# Reshaping an antibody interface against a Csx3 family protein

The starting design is an antibody Fv modelled against a bacterial CRISPR-associated protein of the Csx3 family.

Target sequence: MSEIVIDMRQIYEGDQAKIKDIPDYIKKALELAGEGNEIILTGQGPIWLYLKIAHALHGKAVKLIYRSPVTGDIVIFDHSPY

Starting design: VH: EVQLVQSGAEVKKPGSSVKVSCKASGGSFSDSAISWVRQAPGQGLEWMGVIYPLNGYKNYAQKFQGRVTITADESTSTAYMELSSLRSEDTAVYYCARLQLTESVLEMKYWGQGTLVTVSS VL: NFMLTQPHSVSESPGKTVTISCTRSSGKISFQDVQWYQQRPGSAPTTVIYENKKRFSGVPDRFSGSIDSSSNSASLTISGLKTEDEADYYCQSFDFSIYQYVFGGGTKLTVL

Backbone model:
């Protein structure tokens, strides 16, 4: 189990994320996350992209964290045995 | 109305420490973060660190790591910044600033009036 | 990590337009929102622009912000300059690679 940080700017290019590219964004997020890891989502991106990625990772990541410049780490879900 | 009121000016000797306070009023203290920014005479703004009082999250600028300690007291709605091993180049006005939990988490929205700390032999 | 570079000073006459640049040294200017602060002598900074181009409450519409990918910079534009606009102006962003707030070096605006 590894800790993997995914910045939204690793997922989309250009000035705006595009809804039509959601399948590609999810594919990229799954590739970066692997399986059974602790995933940290951070960086600037639209709320809908965060939500799509979090949903896609639910069955893949052991733990999902949102990392914020203001609040620090917020656990989204934790499927670890402890 | 949000207000941040800081402690008064201080004169310190090299090698000592200073602790500046920042009392918040208006809005909830625990649902925002307090950042510290300093400004040496004639110089620009320099970020020092941030605290989120509700969960105790802290993050310090790399330059000040090991010398700065930021704390908060929720019962008094007051944040503190302590800088140790003071040198003459630490002479500056020290500001606290409040960040909100809104979509714009990168904005320092409300600022204290500043605290002049002078380090002289 | 990146730096934000601003001109040290700019000057212009009342009624004219001035643009203050803020150039990002590495990575793209569009990756993180840019804020702009105004600081009058002896006073704390106040927000002028946030999220690249949104004006803070009470800021006149003669203040505007923009970003430009080709020059990798943000800009604060002040039209219809008034003597009360004379201040220092700072851009600010956030570096997610090192999790640090980053300020530009500041620009002194003189209204002649």
């Amino acid at each position: 189990m590894s800790e993997i940080v995914i910045d939204m700017r690793q997922i989309y290019e250009g000035d705006q994320a595009k809804i039509k590219d959601i399948p590609d964004y999810i594919k990229k997020a799954l590739e970066l996350a692997g399986e059974g890891n602790e995933i940290i989502l951070t960086g600037q991106g639209p709320i809908w992209l965060y939500l799509k990625i979090a949903h896609a990772l639910h069955g893949k990541a052991v733990k999902l964290i949102y990392r914020s410049p203001v609040t620090g780490d917020i656990v989204i879900f934790d499927h670890s045995p402890y | 109305e949000v207000q941040l009121v800081q402690s008064g000016a201080e004169v310190k000797k090299p090698g000592s420490s200073v602790k500046v306070s920042c009392k918040a009023s208006g809005g909830s203290f625990s649902d925002s973060a307090i950042s510290w920014v300093r400004q040496a005479p004639g110089q620009g703004l320099e970020w020092m660190g941030v605290i989120y009082p509700l969960n105790g999250y802290k993050n310090y600028a790399q330059k000040f790591q090991g010398r700065v300690t930021i704390t908060a007291d929720e019962s008094t709605s007051t944040a503190y910044m302590e800088l140790s091993s003071l040198r003459s180049e630490d002479t500056a006005v020290y500001y606290c600033a409040r960040l909100q939990l809104t979509e714009s988490v990168l904005e320092m929205k409300y600022w204290g009036q500043g605290t002049l700390v002078t380090v002289s032999s | 990590n990146f730096m934000l570079t601003q001109p040290h000073s700019v000057s212009e006459s009342p009624g004219k337009t001035v643009t203050i640049s803020c150039t990002r040294s590495s990575g793209k200017i569009s990756f993180q929102d840019v804020q702009w602060y105004q600081q009058r002598p002896g006073s704390a900074p106040t927000t002028v622009i946030y999220e690249n181009k949104k004006r803070f409450s009470g800021v006149p519409d003669r203040f505007s912000g923009s970003i430009d990918s080709s020059s990798n910079s943000a800009s604060l534009t002040i039209s219809g300059l008034k003597t009360e606009d004379e201040a220092d102006y700072y851009c600010q962003s956030f570096d997610f690679s090192i999790y640090q707030y980053v300020f530009g070096g500041g620009t002194k605006l003189t209204v002649l």

Every structure and every effect on binding here comes from a computer prediction, not a measurement. H: and L: mark heavy- and light-chain residues, numbered sequentially along each chain; unprefixed residues belong to the target.

The antibody gathers around the target loop from Ser68 to Gly72. H:Tyr57 lies across Val70, Thr71 and Gly72, while hydrophobic side chains from CDR-H3 and CDR-L3 surround Pro69 and Val70. In CDR-L1, L:Phe31 rests against Arg9 and L:Asp33 hydrogen-bonds to Gln44. Each mutant is built on and compared with the working design, the best one so far.

## 1. L:p.Asp33Ser

Predicted affinity decreases with this CDR-L1 replacement. Serine keeps the backbone hydrogen bond to Gln44 but loses aspartate's side-chain bond and packing, plausibly because it has less reach.

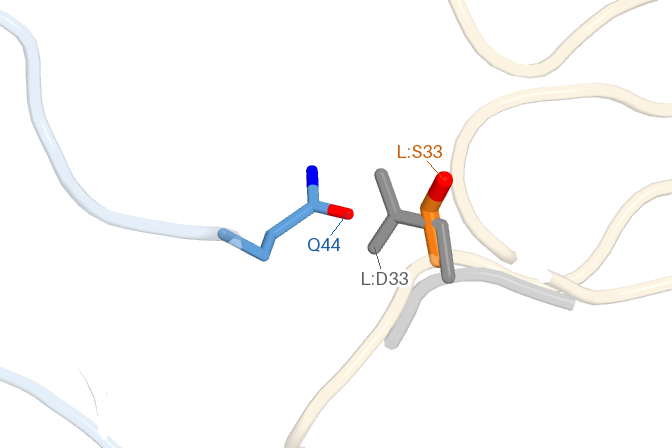
L:p.Asp33Ser beside Gln44, with the old side chain gray, the new one orange and the target blue. The close-ups each come from a single predicted structure, whose polar contacts are dashed; only those that persist from model to model count as bonds in the text.

## 2. H:p.Tyr57Arg and L:p.Phe31Ile

Together these replacements sharply decrease predicted affinity. They remove the aromatic rings facing Val70 to Gly72 and Arg9. The mutant cannot be placed reliably on the target, so its new contacts are unknown.

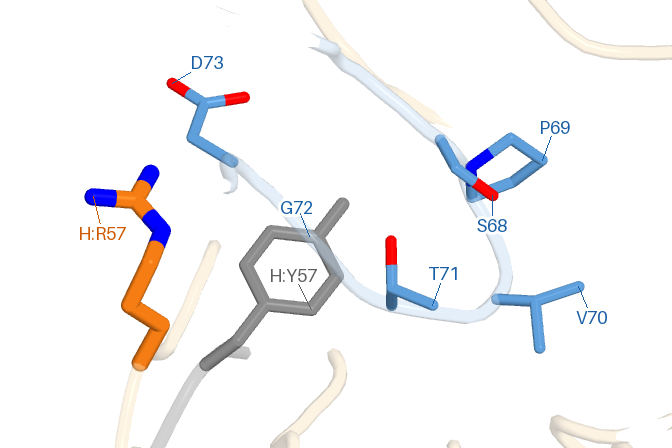
H:p.Tyr57Arg with target residues Ser68 to Asp73.

## 3. H:p.Leu99Phe and L:p.Tyr99Met

Predicted affinity increases, and both replacements enter the working design. In CDR-H3, phenylalanine meets Val70 as leucine does. In CDR-L3, methionine stays against Arg67 and Pro69 but gives up tyrosine's hydrogen bonds to Thr42 and the backbone of Arg67 and Ser68. Elsewhere, L:Ser30 gains a backbone hydrogen bond to Arg9. A better nonpolar fit may outweigh the lost bonds, though neither replacement can be credited alone.

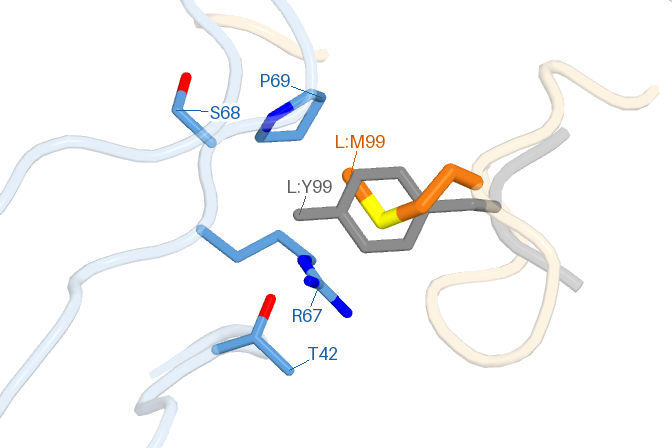
L:p.Tyr99Met with target Thr42, Arg67, Ser68 and Pro69.

## 4. H:p.Tyr57Leu and L:p.Phe31Arg

The result is a large decrease in predicted affinity. Leucine keeps none of tyrosine's hold on the target loop, and arginine only grazes Arg9, where like charges may repel. H:Phe99 also loses Val70, and H:Val105 loses Pro69.

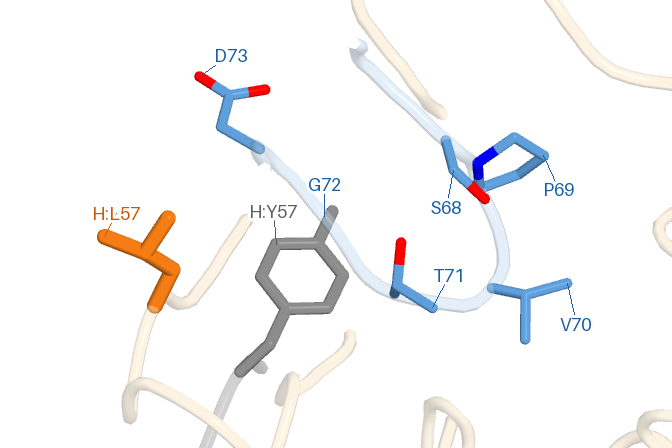
H:p.Tyr57Leu with target residues Ser68 to Asp73.

## 5. L:p.Tyr101Ser

Serine at this CDR-L3 position decreases predicted affinity. The tyrosine only brushes Pro69 and Val70, yet with serine both that touch and the contact between H:Val105 and Val70 fall away. The ring may support neighbors that do the packing.

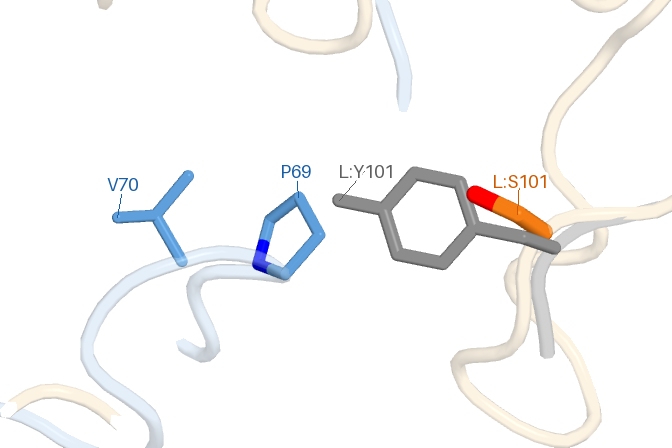
L:p.Tyr101Ser near target Pro69 and Val70.

## 6. H:p.Leu54Ile

This CDR-H2 replacement lowers predicted affinity. Neither side chain makes lasting contact with the target, but nearby H:Tyr52 moves from Thr71 to Pro69, H:Asn55 loses its bond to the Thr71 backbone, and H:Ala33 leaves Val70. Isoleucine branches closer to the backbone, which may reshape the antibody loop.

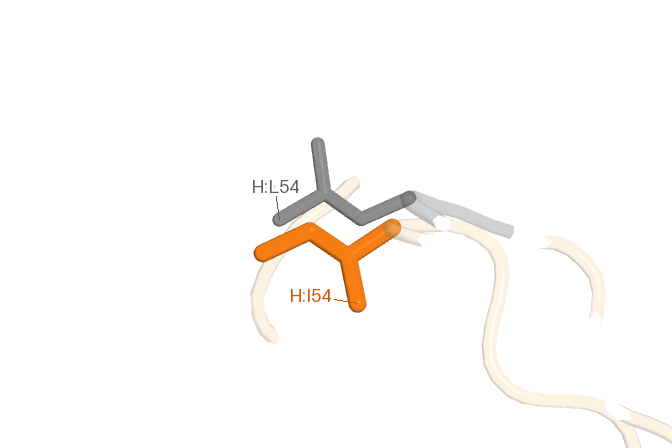
H:p.Leu54Ile, with the old binder laid onto the new pose and no target residue close enough to draw.

## 7. H:p.Tyr57Ala

Predicted affinity decreases steeply. Alanine loses the contacts with Val70, Thr71 and Gly72, and the antibody shifts. H:Tyr52 and L:Met99 find new contacts, while H:Asn55, H:Phe99 and H:Val105 lose old ones. This lone replacement isolates the tyrosine's importance and suggests that its broad ring helps seat the whole antibody.

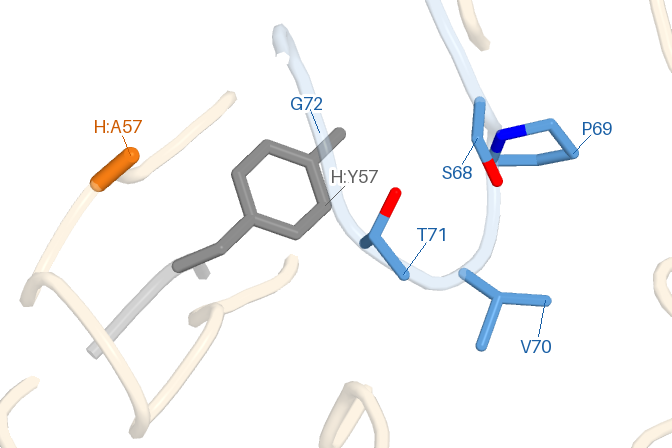
H:p.Tyr57Ala with target residues Ser68 to Gly72.

## 8. H:p.Tyr57Gln and L:p.Phe94Ile

A large decrease in predicted affinity follows. L:Ile94 retains the contact with Pro69, but H:Gln57 leaves tyrosine's site to lie against Asp73 and hydrogen-bond to its backbone. H:Ala33 and H:Phe99 lose Val70. New contacts, including those of H:Tyr52 with Pro69 and Gly72, apparently cannot compensate.

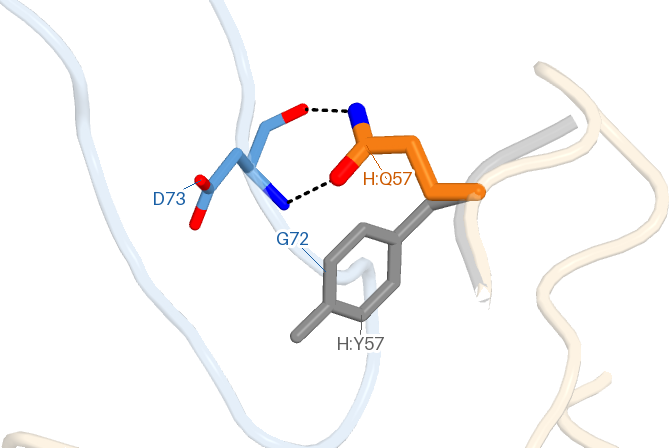
H:p.Tyr57Gln near target Gly72 and Asp73, with the old binder laid onto the new pose.

## 9. L:p.Gln32Asn

Shortening this CDR-L1 amide increases predicted affinity, and asparagine joins the working design. Both side chains merely skim Gln44, so the contacts do not explain the gain.

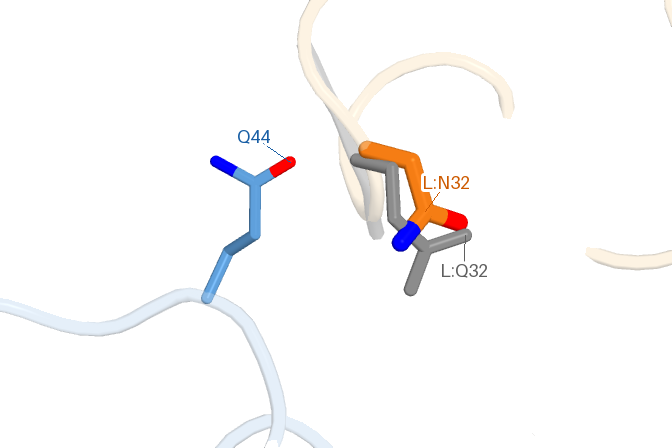
L:p.Gln32Asn beside target Gln44.

## 10. H:p.Tyr57Ile and L:p.Tyr101Ile

Predicted affinity falls far below that of the working design. No dependable structure of the complex emerges, but the loss fits mutants 5 and 7, where removing either tyrosine from beside the target loop is costly.

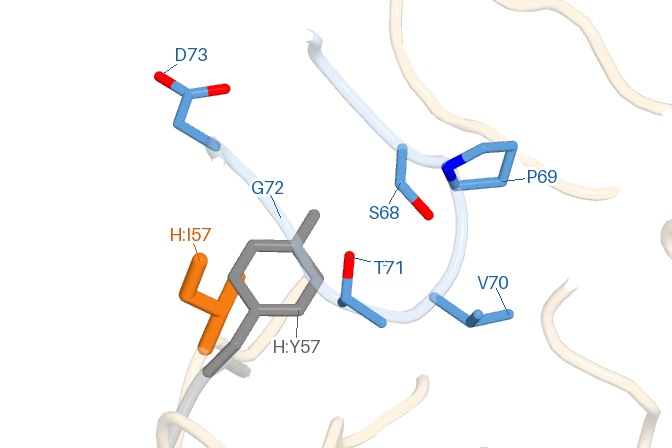
H:p.Tyr57Ile laid onto the earlier design's pose, with target residues Ser68 to Asp73.

## 11. L:p.Phe31Leu and L:p.Asn32Gln

This pair greatly decreases predicted affinity. Leucine still rests against Arg9, and the restored glutamine lightly touches Arg9 as well as Gln44. Undoing mutant 9 and losing the aromatic ring may both contribute, although the contacts change too little to explain so large a drop.

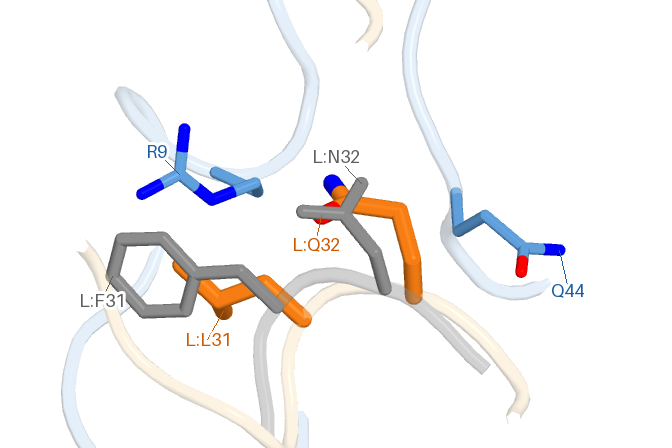
L:p.Phe31Leu and L:p.Asn32Gln with target Arg9 and Gln44.

## 12. L:p.Phe31Gln

With glutamine here, predicted affinity decreases. The new residue keeps contact with Arg9 and even adds a backbone hydrogen bond to it. An aromatic face can interact favorably with arginine's flat, positively charged end, which may be why phenylalanine does better.

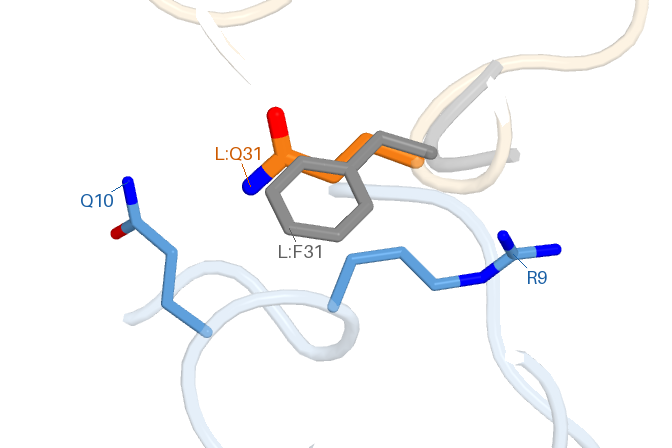
L:p.Phe31Gln with target Arg9 and Gln10.

## 13. H:p.Tyr57His and L:p.Phe31Lys

The mutant shows a steep decrease in predicted affinity. Histidine's smaller ring reaches Thr71 and Gly72 but not Val70, which H:Tyr52 now touches. Lysine lies against Arg9, bringing positive charges together. Either change could account for the loss.

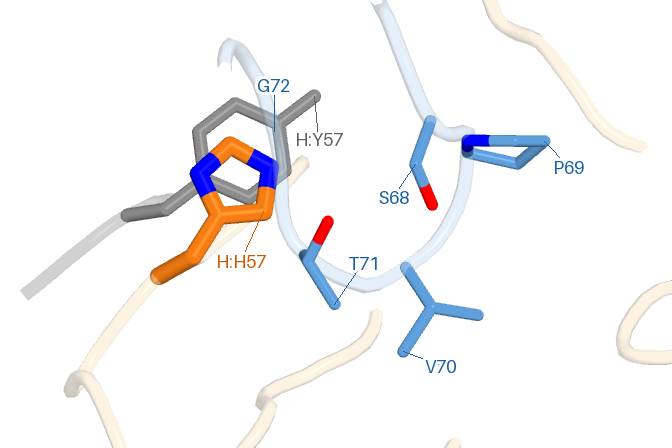
H:p.Tyr57His with target residues Ser68 to Gly72.

## 14. H:p.Glu103Gly and L:p.Asp33Ser

Predicted affinity increases, so the working design takes both replacements. Serine gives up aspartate's packing against Gln44 but, unlike in mutant 1, hydrogen-bonds to it through both side chain and backbone. Neither H:Glu103 nor H:Gly103 holds a contact with the target. Glycine might relax CDR-H3 or remove an unhelpful charge, but other positions have also changed since mutant 1, so its share is uncertain.

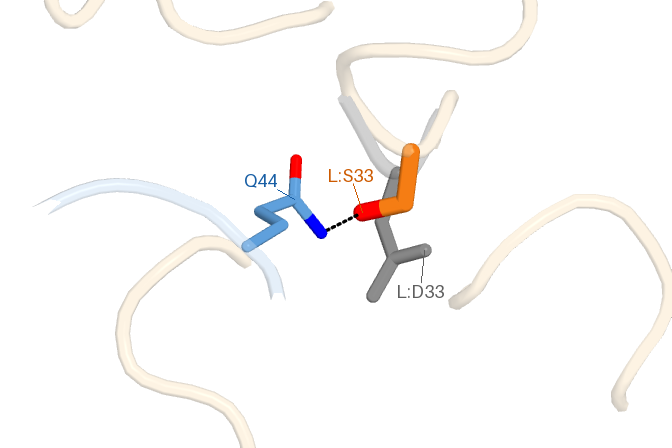
L:p.Asp33Ser beside target Gln44.

## 15. H:p.Tyr57Ile and L:p.Ser33Gly

These replacements bring a large decrease in predicted affinity. They remove the ring covering Val70 to Gly72 and the hydroxyl that bonds to Gln44. The resulting complex is too uncertain for its contacts to be read.

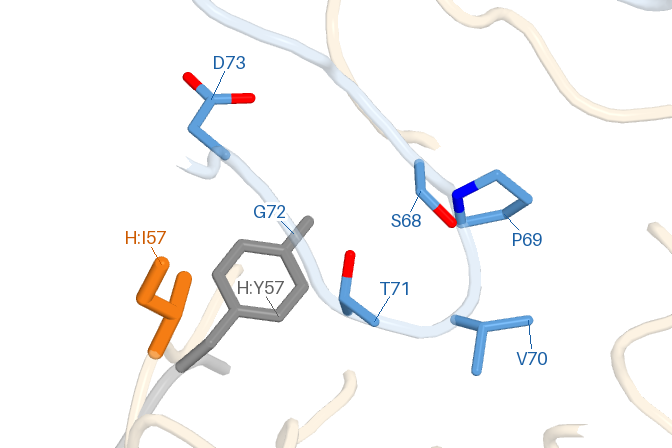
H:p.Tyr57Ile laid onto the earlier design's pose, alongside target residues Ser68 to Asp73.

## The final design and what the target wants

The best design overall is mutant 14: VH: EVQLVQSGAEVKKPGSSVKVSCKASGGSFSDSAISWVRQAPGQGLEWMGVIYPLNGYKNYAQKFQGRVTITADESTSTAYMELSSLRSEDTAVYYCARFQLTGSVLEMKYWGQGTLVTVSS VL: NFMLTQPHSVSESPGKTVTISCTRSSGKISFNSVQWYQQRPGSAPTTVIYENKKRFSGVPDRFSGSIDSSSNSASLTISGLKTEDEADYYCQSFDFSIMQYVFGGGTKLTVL

It carries H:p.Leu99Phe, H:p.Glu103Gly, L:p.Gln32Asn, L:p.Asp33Ser and L:p.Tyr99Met. Its predicted affinity is far above that of the start, and its interface is modelled with confidence.

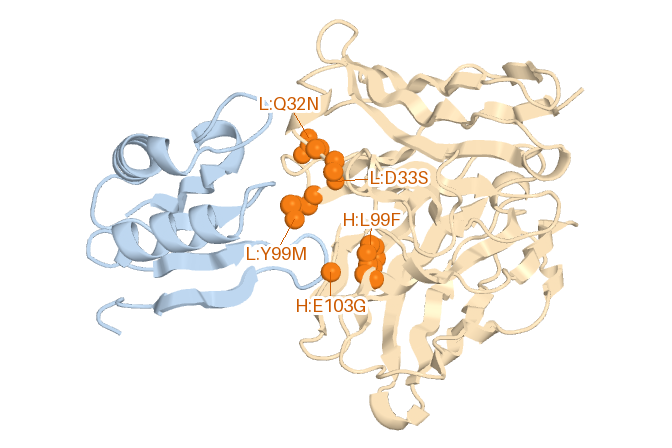
The final complex, with the target pale blue, the binder pale orange and side chains that differ from the start as orange spheres.

The predictions favor a hydrophobic, aromatic enclosure for Pro69 and Val70, built from H:Ala33, H:Phe99, H:Leu101, H:Val105, H:Leu106, L:Phe94, L:Phe96 and L:Met99. Most clearly, they favor H:Tyr57 across Val70 to Gly72, since every mutant lacking it fares far worse. Beside it, H:Tyr52 and H:Asn55 hold Thr71. In CDR-L1, they favor aromatic L:Phe31 against Arg9, the short amide of L:Asn32, and a small hydrogen-bonding partner for Gln44, a role that L:Ser33 fills depending on the surrounding sequence.

The predictions argue against shrinking H:Tyr57 or L:Tyr101, swapping H:Leu54 for isoleucine and, less certainly, placing a positive charge beside Arg9. Residues that hardly meet the target can still matter, and an added hydrogen bond is not expected to repay the loss of the rings at H:Tyr57 or L:Phe31.